# A nanobody against an archaeal PilT domain protein

The surface this nanobody covered on its target, an archaeal PilT domain protein, ran from an acidic loop, across a partly hydrophobic helical face, to a loop carrying both lysine and aspartate. Every structure here was modelled, and every effect on binding is a computational judgement of that modelled interface, not a measurement.

Target sequence: MKVLLDTSLLLPTLGIEVERADKILKRLRDHELYYSDFSILECLWVVNSLKKKGKFDYDSFESGIKSILECYAKADINAEIVLKAFEIHEMGHKDIIDCLLYSTALHNNMKFASLDNELKKFVRNNNLEYIFFK

Starting nanobody: QVQLQESGGGLVQAGGSLRLSCAASGSISKRAIYDWDRQAPGKQRELVATIFSGGNTNYADSVKGRFTISRDNAKNTVYLQMNSLKPEDTAVYYCNAVRVGENLKINDYWGQGTQVTVSS

Co-folded model of the target and the binder:
Amino acid sequence: MKVLLDTSLLLPTLGIEVERADKILKRLRDHELYYSDFSILECLWVVNSLKKKGKFDYDSFESGIKSILECYAKADINAEIVLKAFEIHEMGHKDIIDCLLYSTALHNNMKFASLDNELKKFVRNNNLEYIFFK
Amino acid sequence: QVQLQESGGGLVQAGGSLRLSCAASGSISKRAIYDWDRQAPGKQRELVATIFSGGNTNYADSVKGRFTISRDNAKNTVYLQMNSLKPEDTAVYYCNAVRVGENLKINDYWGQGTQVTVSS
């Protein structure tokens, strides 16, 4: 199936281990994996924070970015996605990037692979379509 | 809860060697980025060596070629092998672990430190 990867699931490809990511990544191996430019932006924010702490492995980052861009498919936004993301943001106190990623997956008939329990709870509590990859 | 416990410090003659250990408890040990930092009296804390989760390493110029950071995942322990010790290596050495949470926050864990004293 088509699965959009949240930022936390892209970071391990960059050499940045993320808590609780291992199990879901193993289940994703046989699926068509997608990424968003918004998740790449968030990866850069995490990388920059690690670099400021002196904890940046450039070789892993370089090989990982090339791997993502060469091996995963890109999920693009359109006006409908942006407008849906705005609507979801207006419904609650949510990170606009999370809203964009969820809306991207929804519009493209993808499952959304995410470790974000706050977003999952928000989606349930507001009777939005539950599209999270299990 | 992640806890870090340093050991292996002590008094050593210049030119000697010590091996520091950092034992990690909890679920974080092999997935974290580990550092050794040191702080000499009256000085700012400095980064000495880093081991990344994939095994790559990085060193401060002042210790390159003399110190080696390594990891034993079976024992949940990170080591700093310190050779050719100099009096200027005298400091409290701290183990630090860093991990990215699922919320993308960087979580930072510190041990209490172990004293290394190098006499001339």

Numbering is sequential along each chain, not an antibody scheme. All swaps were in the binder, each round building on the running best.

## Round 1: F52L/N56F

In CDR2, F52 lay against target K55, F56 and D57, while N56 hydrogen-bonded to D57. The predicted outcome, compared with the starting design, was a large loss. No reliable pose emerged. Shrinking the ring and removing the hydrogen bond may together have undermined the hold on that loop.

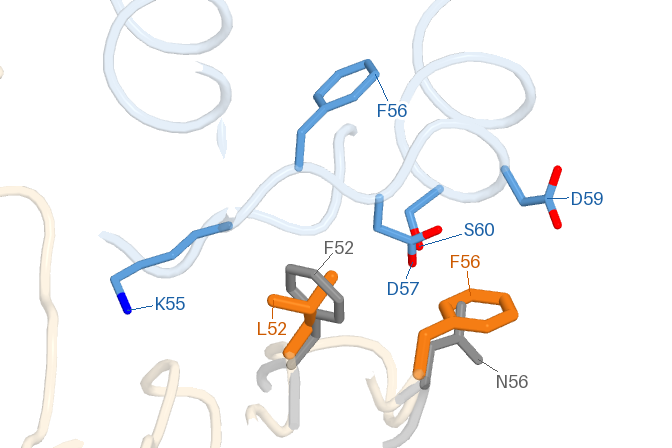
F52L/N56F near target K55, F56 and D57, with old side chains gray, new ones orange and target residues blue. Each close-up shows one of several predicted models, with close polar atoms joined by dashes; the description keeps to bonds found in a majority of the models.

## Round 2: N56H/V100F/L104Y

Binder N56 bonded to target D57. In CDR3, V100 touched target I16, V18 and V46, and L104 touched T7, S8 and E42. These swaps were predicted to be highly detrimental. The binder could not be placed confidently, perhaps because the aromatic rings crowded sites that had held aliphatic side chains.

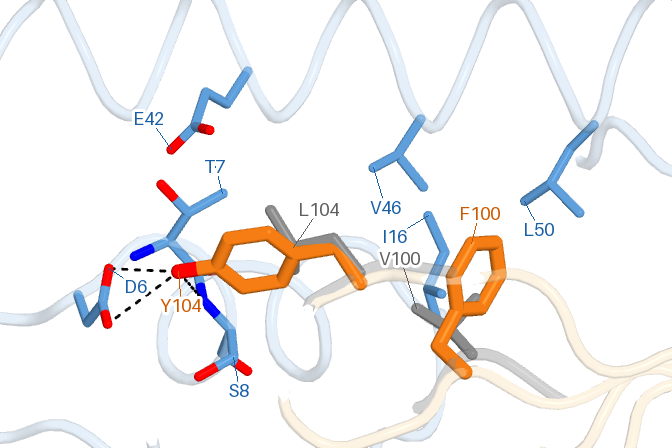
V100F/L104Y near target T7, S8, I16, E42 and V46.

## Round 3: D35E/V98W/E102F

CDR1's D35 formed a salt bridge with target K55, which V98 also touched. E102 paired with target R20 and touched L115, but sat near the like-charged E19. Predicted binding went sharply down, leaving no trustworthy pose. A longer acid and a tryptophan may have overfilled the space around K55.

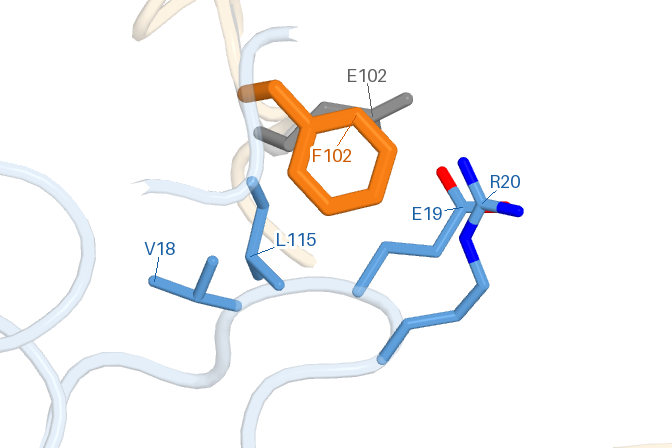
E102F near target E19, R20 and L115.

## Round 4: V98L/E102V

Again, V98 rested on target K55, and E102 lay by E19, R20 and L115. Computed binding was essentially unaltered, so the starting design stayed. L98 additionally reached target L50, while V102 kept only L115. Relief from E19 repulsion may have offset losing the R20 salt bridge.

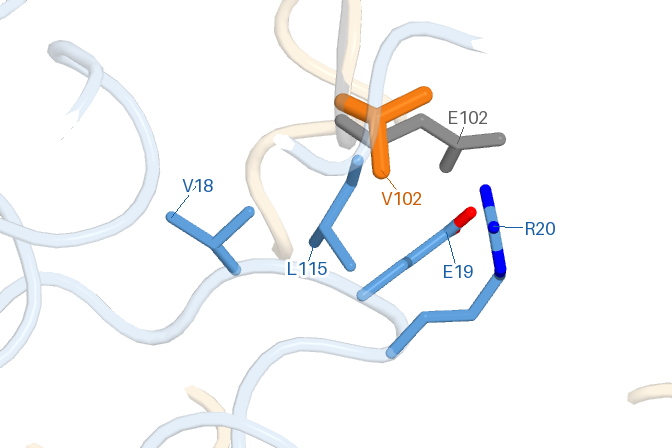
E102V near target E19, R20 and L115.

## Round 5: R31P/I33T

In CDR1, R31 touched target E17 and paired with D22, while I33 lay against L50 and K55. The predicted outcome was a gain, making this the running best. P31 and T33 only grazed the target, but binder K30 took over the D22 salt bridge and D35 packed against K55. Proline may have favored a useful loop shape, though neither swap was isolated.

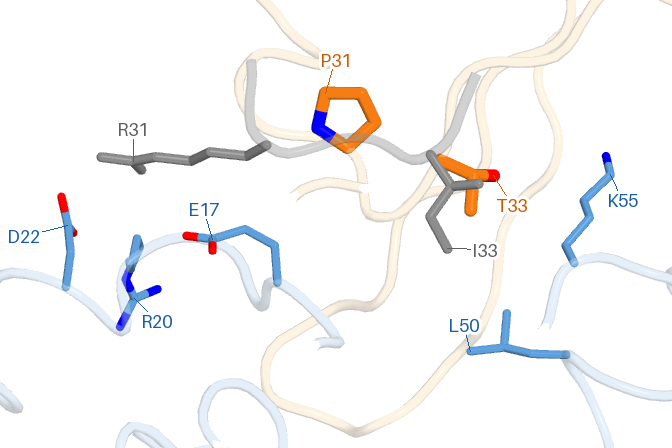
R31P/I33T near target E17, D22, L50 and K55.

## Round 6: R99K/V100H/E102N

Along CDR3, R99 paired with target E19, V100 touched I16, and E102 met R20 and L115. The set was predicted to be strongly detrimental, and gave no dependable pose. I suspect histidine suited the hydrophobic I16 site poorly; both rings tried at 100 had now accompanied large losses.

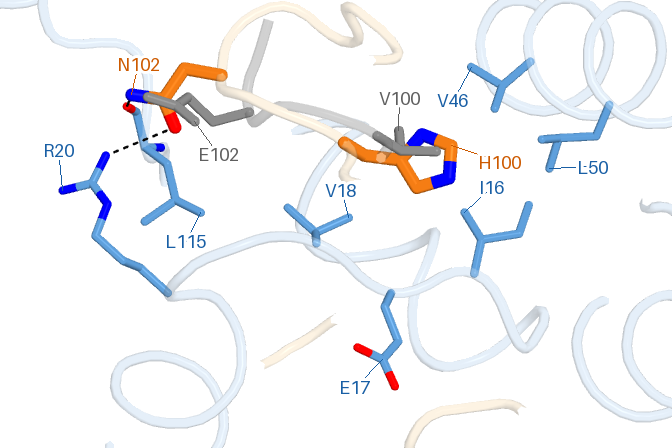
V100H/E102N near target I16, R20 and L115.

## Round 7: D35P/F52S/R99P

D35 and R99 made salt bridges with target K55 and E19 respectively, and F52 covered K55 through D57. The call on binding was flat, and the running best stood. Both bridges went, but S52 hydrogen-bonded to target D57 in place of binder N56, and binder S27 engaged E19 and the R20 backbone. These replacements plausibly balanced the losses.

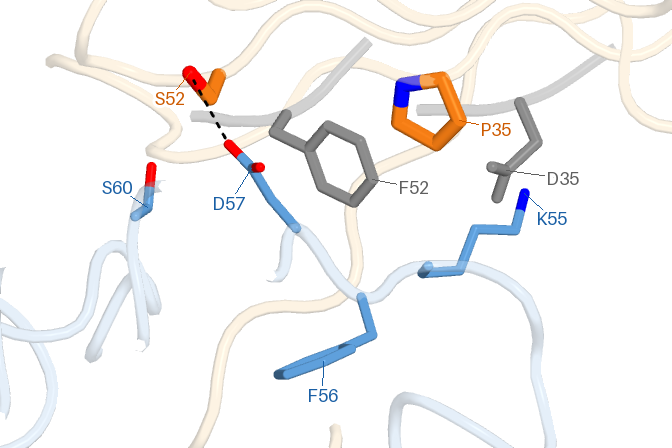
F52S/D35P near target K55, F56 and D57.

## Round 8: T33Y/F52R/V98S

T33 grazed target K55, V98 packed against it, and F52 spanned K55 through D57. Computed binding was weaker. Y33 reached target L50 and K55, and S98 hydrogen-bonded to K55, but R52 touched only D57 and binder K30 lost its D22 bridge. The added contacts apparently did not repay those losses.

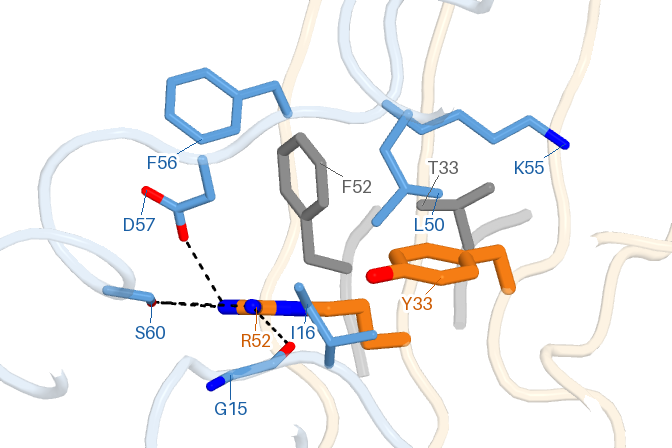
F52R/T33Y near target L50, K55, F56 and D57.

## Round 9: F52Y/S53V/N96V

Beside F52 and its K55–D57 contact, binder S53 hydrogen-bonded to the target G15 backbone and touched E17. In CDR3, N96 bonded to target K55. The predicted result was a large loss, with no convincing pose. Valine's side chain can make neither hydrogen bond, a plausible cause, although the tyrosine cannot be excluded.

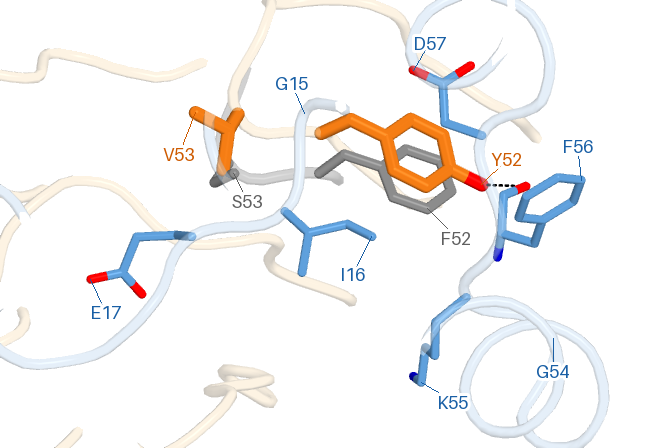
F52Y/S53V near target G15, E17, K55 and D57.

## Round 10: R99K/E102S/I106L

R99 paired with target E19, E102 met R20 and L115, and I106 lay against S49, L50 and K53. These swaps were predicted to be beneficial and became the running best. K99 and L106 kept their partners, while S102 retained only L115. Removing an acid near E19 may have helped, but round 4 had done so without a gain, so the contacts leave this unexplained.

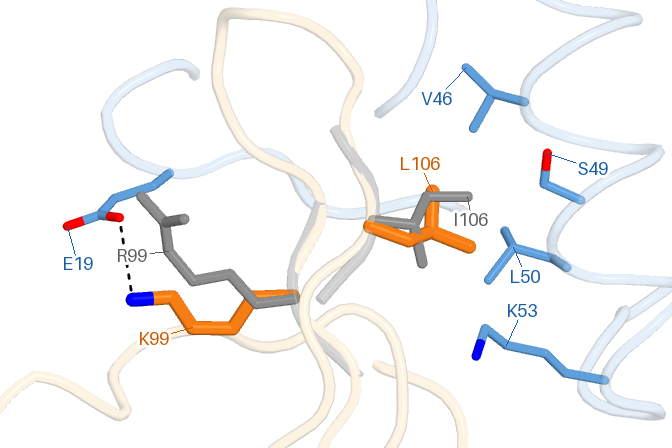
I106L/R99K near target E19, S49, L50 and K53.

## Round 11: F52R/V98Y/L104M

F52 and V98 both touched target K55, with F52 extending to D57, while L104 sat among T7, S8, E42 and V46. Predicted binding fell steeply, and no pose was credible. R52 had still allowed a pose in round 8, which casts suspicion on the bulky Y98 or the more flexible M104.

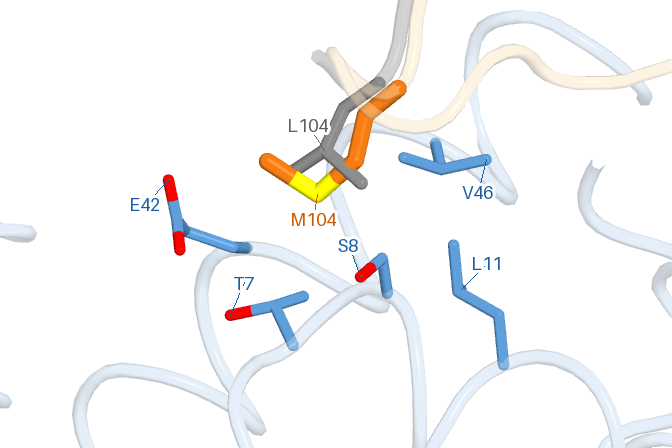
L104M near target T7, S8, E42 and V46.

## Round 12: F52S/L104N/L106I

F52 covered target K55 through D57, L104 occupied the site by T7 and V46, and L106 touched S49, L50 and K53. Computed binding was far weaker, without a settled pose. S52 and I106 had both been tolerated earlier, so the polar N104 was the likeliest cause.

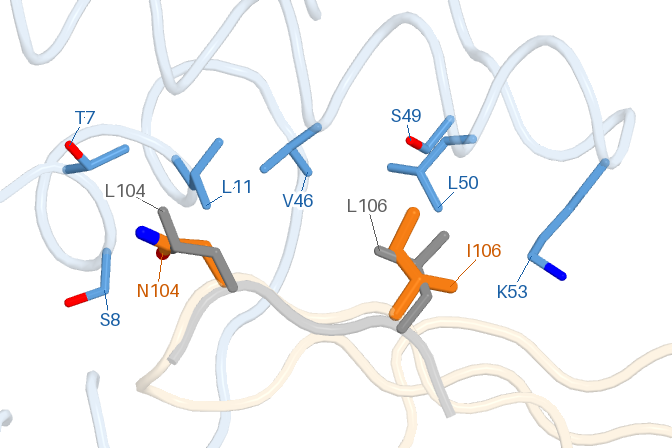
L104N/L106I near target T7, S8, V46 and L50.

## Round 13: S29D/G101R/N107Y

CDR1's S29 brushed target E19. In CDR3, G101 brushed V18, and N107 had no stable partner. The predicted outcome was a gain, and all three were carried forward. R101 packed against target E19 and formed a salt bridge, while D29 and Y107 added no contacts. A second positive charge at this acidic loop was the most plausible benefit.

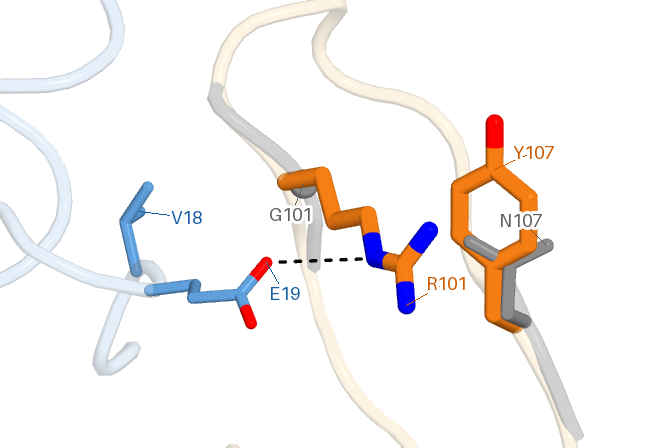
G101R/N107Y near target V18 and E19.

## Round 14: S53D/N96T/L106F

Binder S53 bonded to the target G15 backbone, N96 bonded to K55, and L106 touched S49, L50 and K53. The combination was predicted to be highly detrimental. F106 additionally reached target V46, but D53 put negative charge beside E17, both hydrogen bonds vanished, and binder K99 and R101 lost their E19 bridges. The polar losses probably outweighed the extra packing.

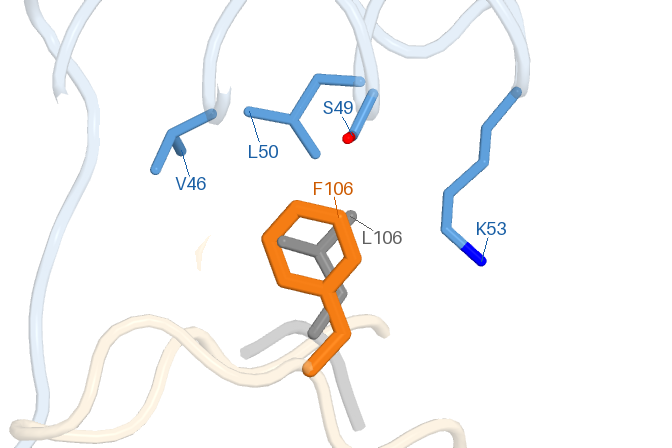
L106F near target V46, S49, L50 and K53.

## Round 15: D29S/T33S

D29 and T33 lightly touched target E19 and K55 respectively. The call on binding was down. The serines kept those glancing contacts, but binder V100 lost its backbone hydrogen bond to E19. This suggests that at least one of these CDR1 residues helped position CDR3 indirectly.

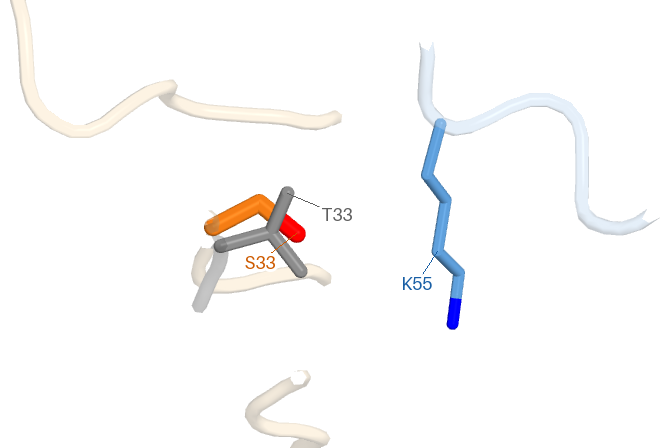
T33S near target K55.

## What this target wants from a binder

The best design came from round 13 and carried S29D/R31P/I33T/R99K/G101R/E102S/I106L/N107Y. Its predicted binding was far better than the starting design's, with moderate confidence in the modelled interface.

Final nanobody: QVQLQESGGGLVQAGGSLRLSCAASGSIDKPATYDWDRQAPGKQRELVATIFSGGNTNYADSVKGRFTISRDNAKNTVYLQMNSLKPEDTAVYYCNAVKVRSNLKLYDYWGQGTQVTVSS

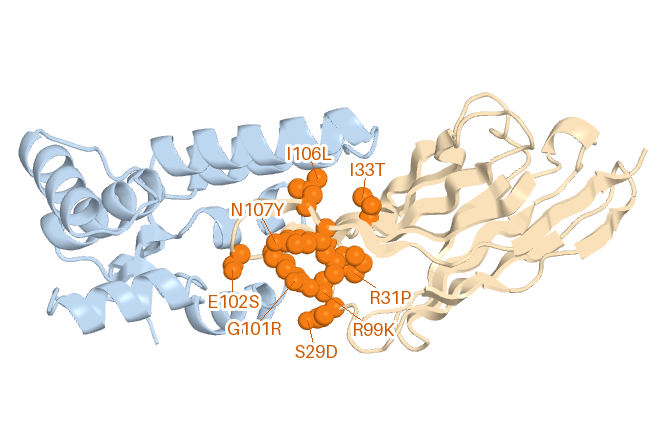
The final complex, with the target pale blue, the binder pale orange and changed side chains as orange spheres.

Because swaps always came in groups, preferences at single positions remain inferences. The predictions favor positive charge at binder positions 99 and 101, facing target E19, and aliphatic side chains at 100, 104 and 106: valine against I16 and V18, leucine against T7, S8 and E42, and leucine against S49, L50 and K53.

They also favor surrounding target K55 with an acid at 35, a hydrogen-bonding asparagine at 96, a modest aliphatic residue at 98 and phenylalanine at 52, although proline at 35 and serine at 52 were tolerated in one combination. Binder S53, N56 and D108 supplied polar links to the target's G15 backbone, D57 and K53 respectively. In CDR1, the favored D29, P31 and T33 probably mattered more for loop shape than for contact.

The predictions argue against rings at 98 or 100, replacing L104, placing an acid at 53 beside target E17, and giving up the hydrogen bonds at 53 and 96 together.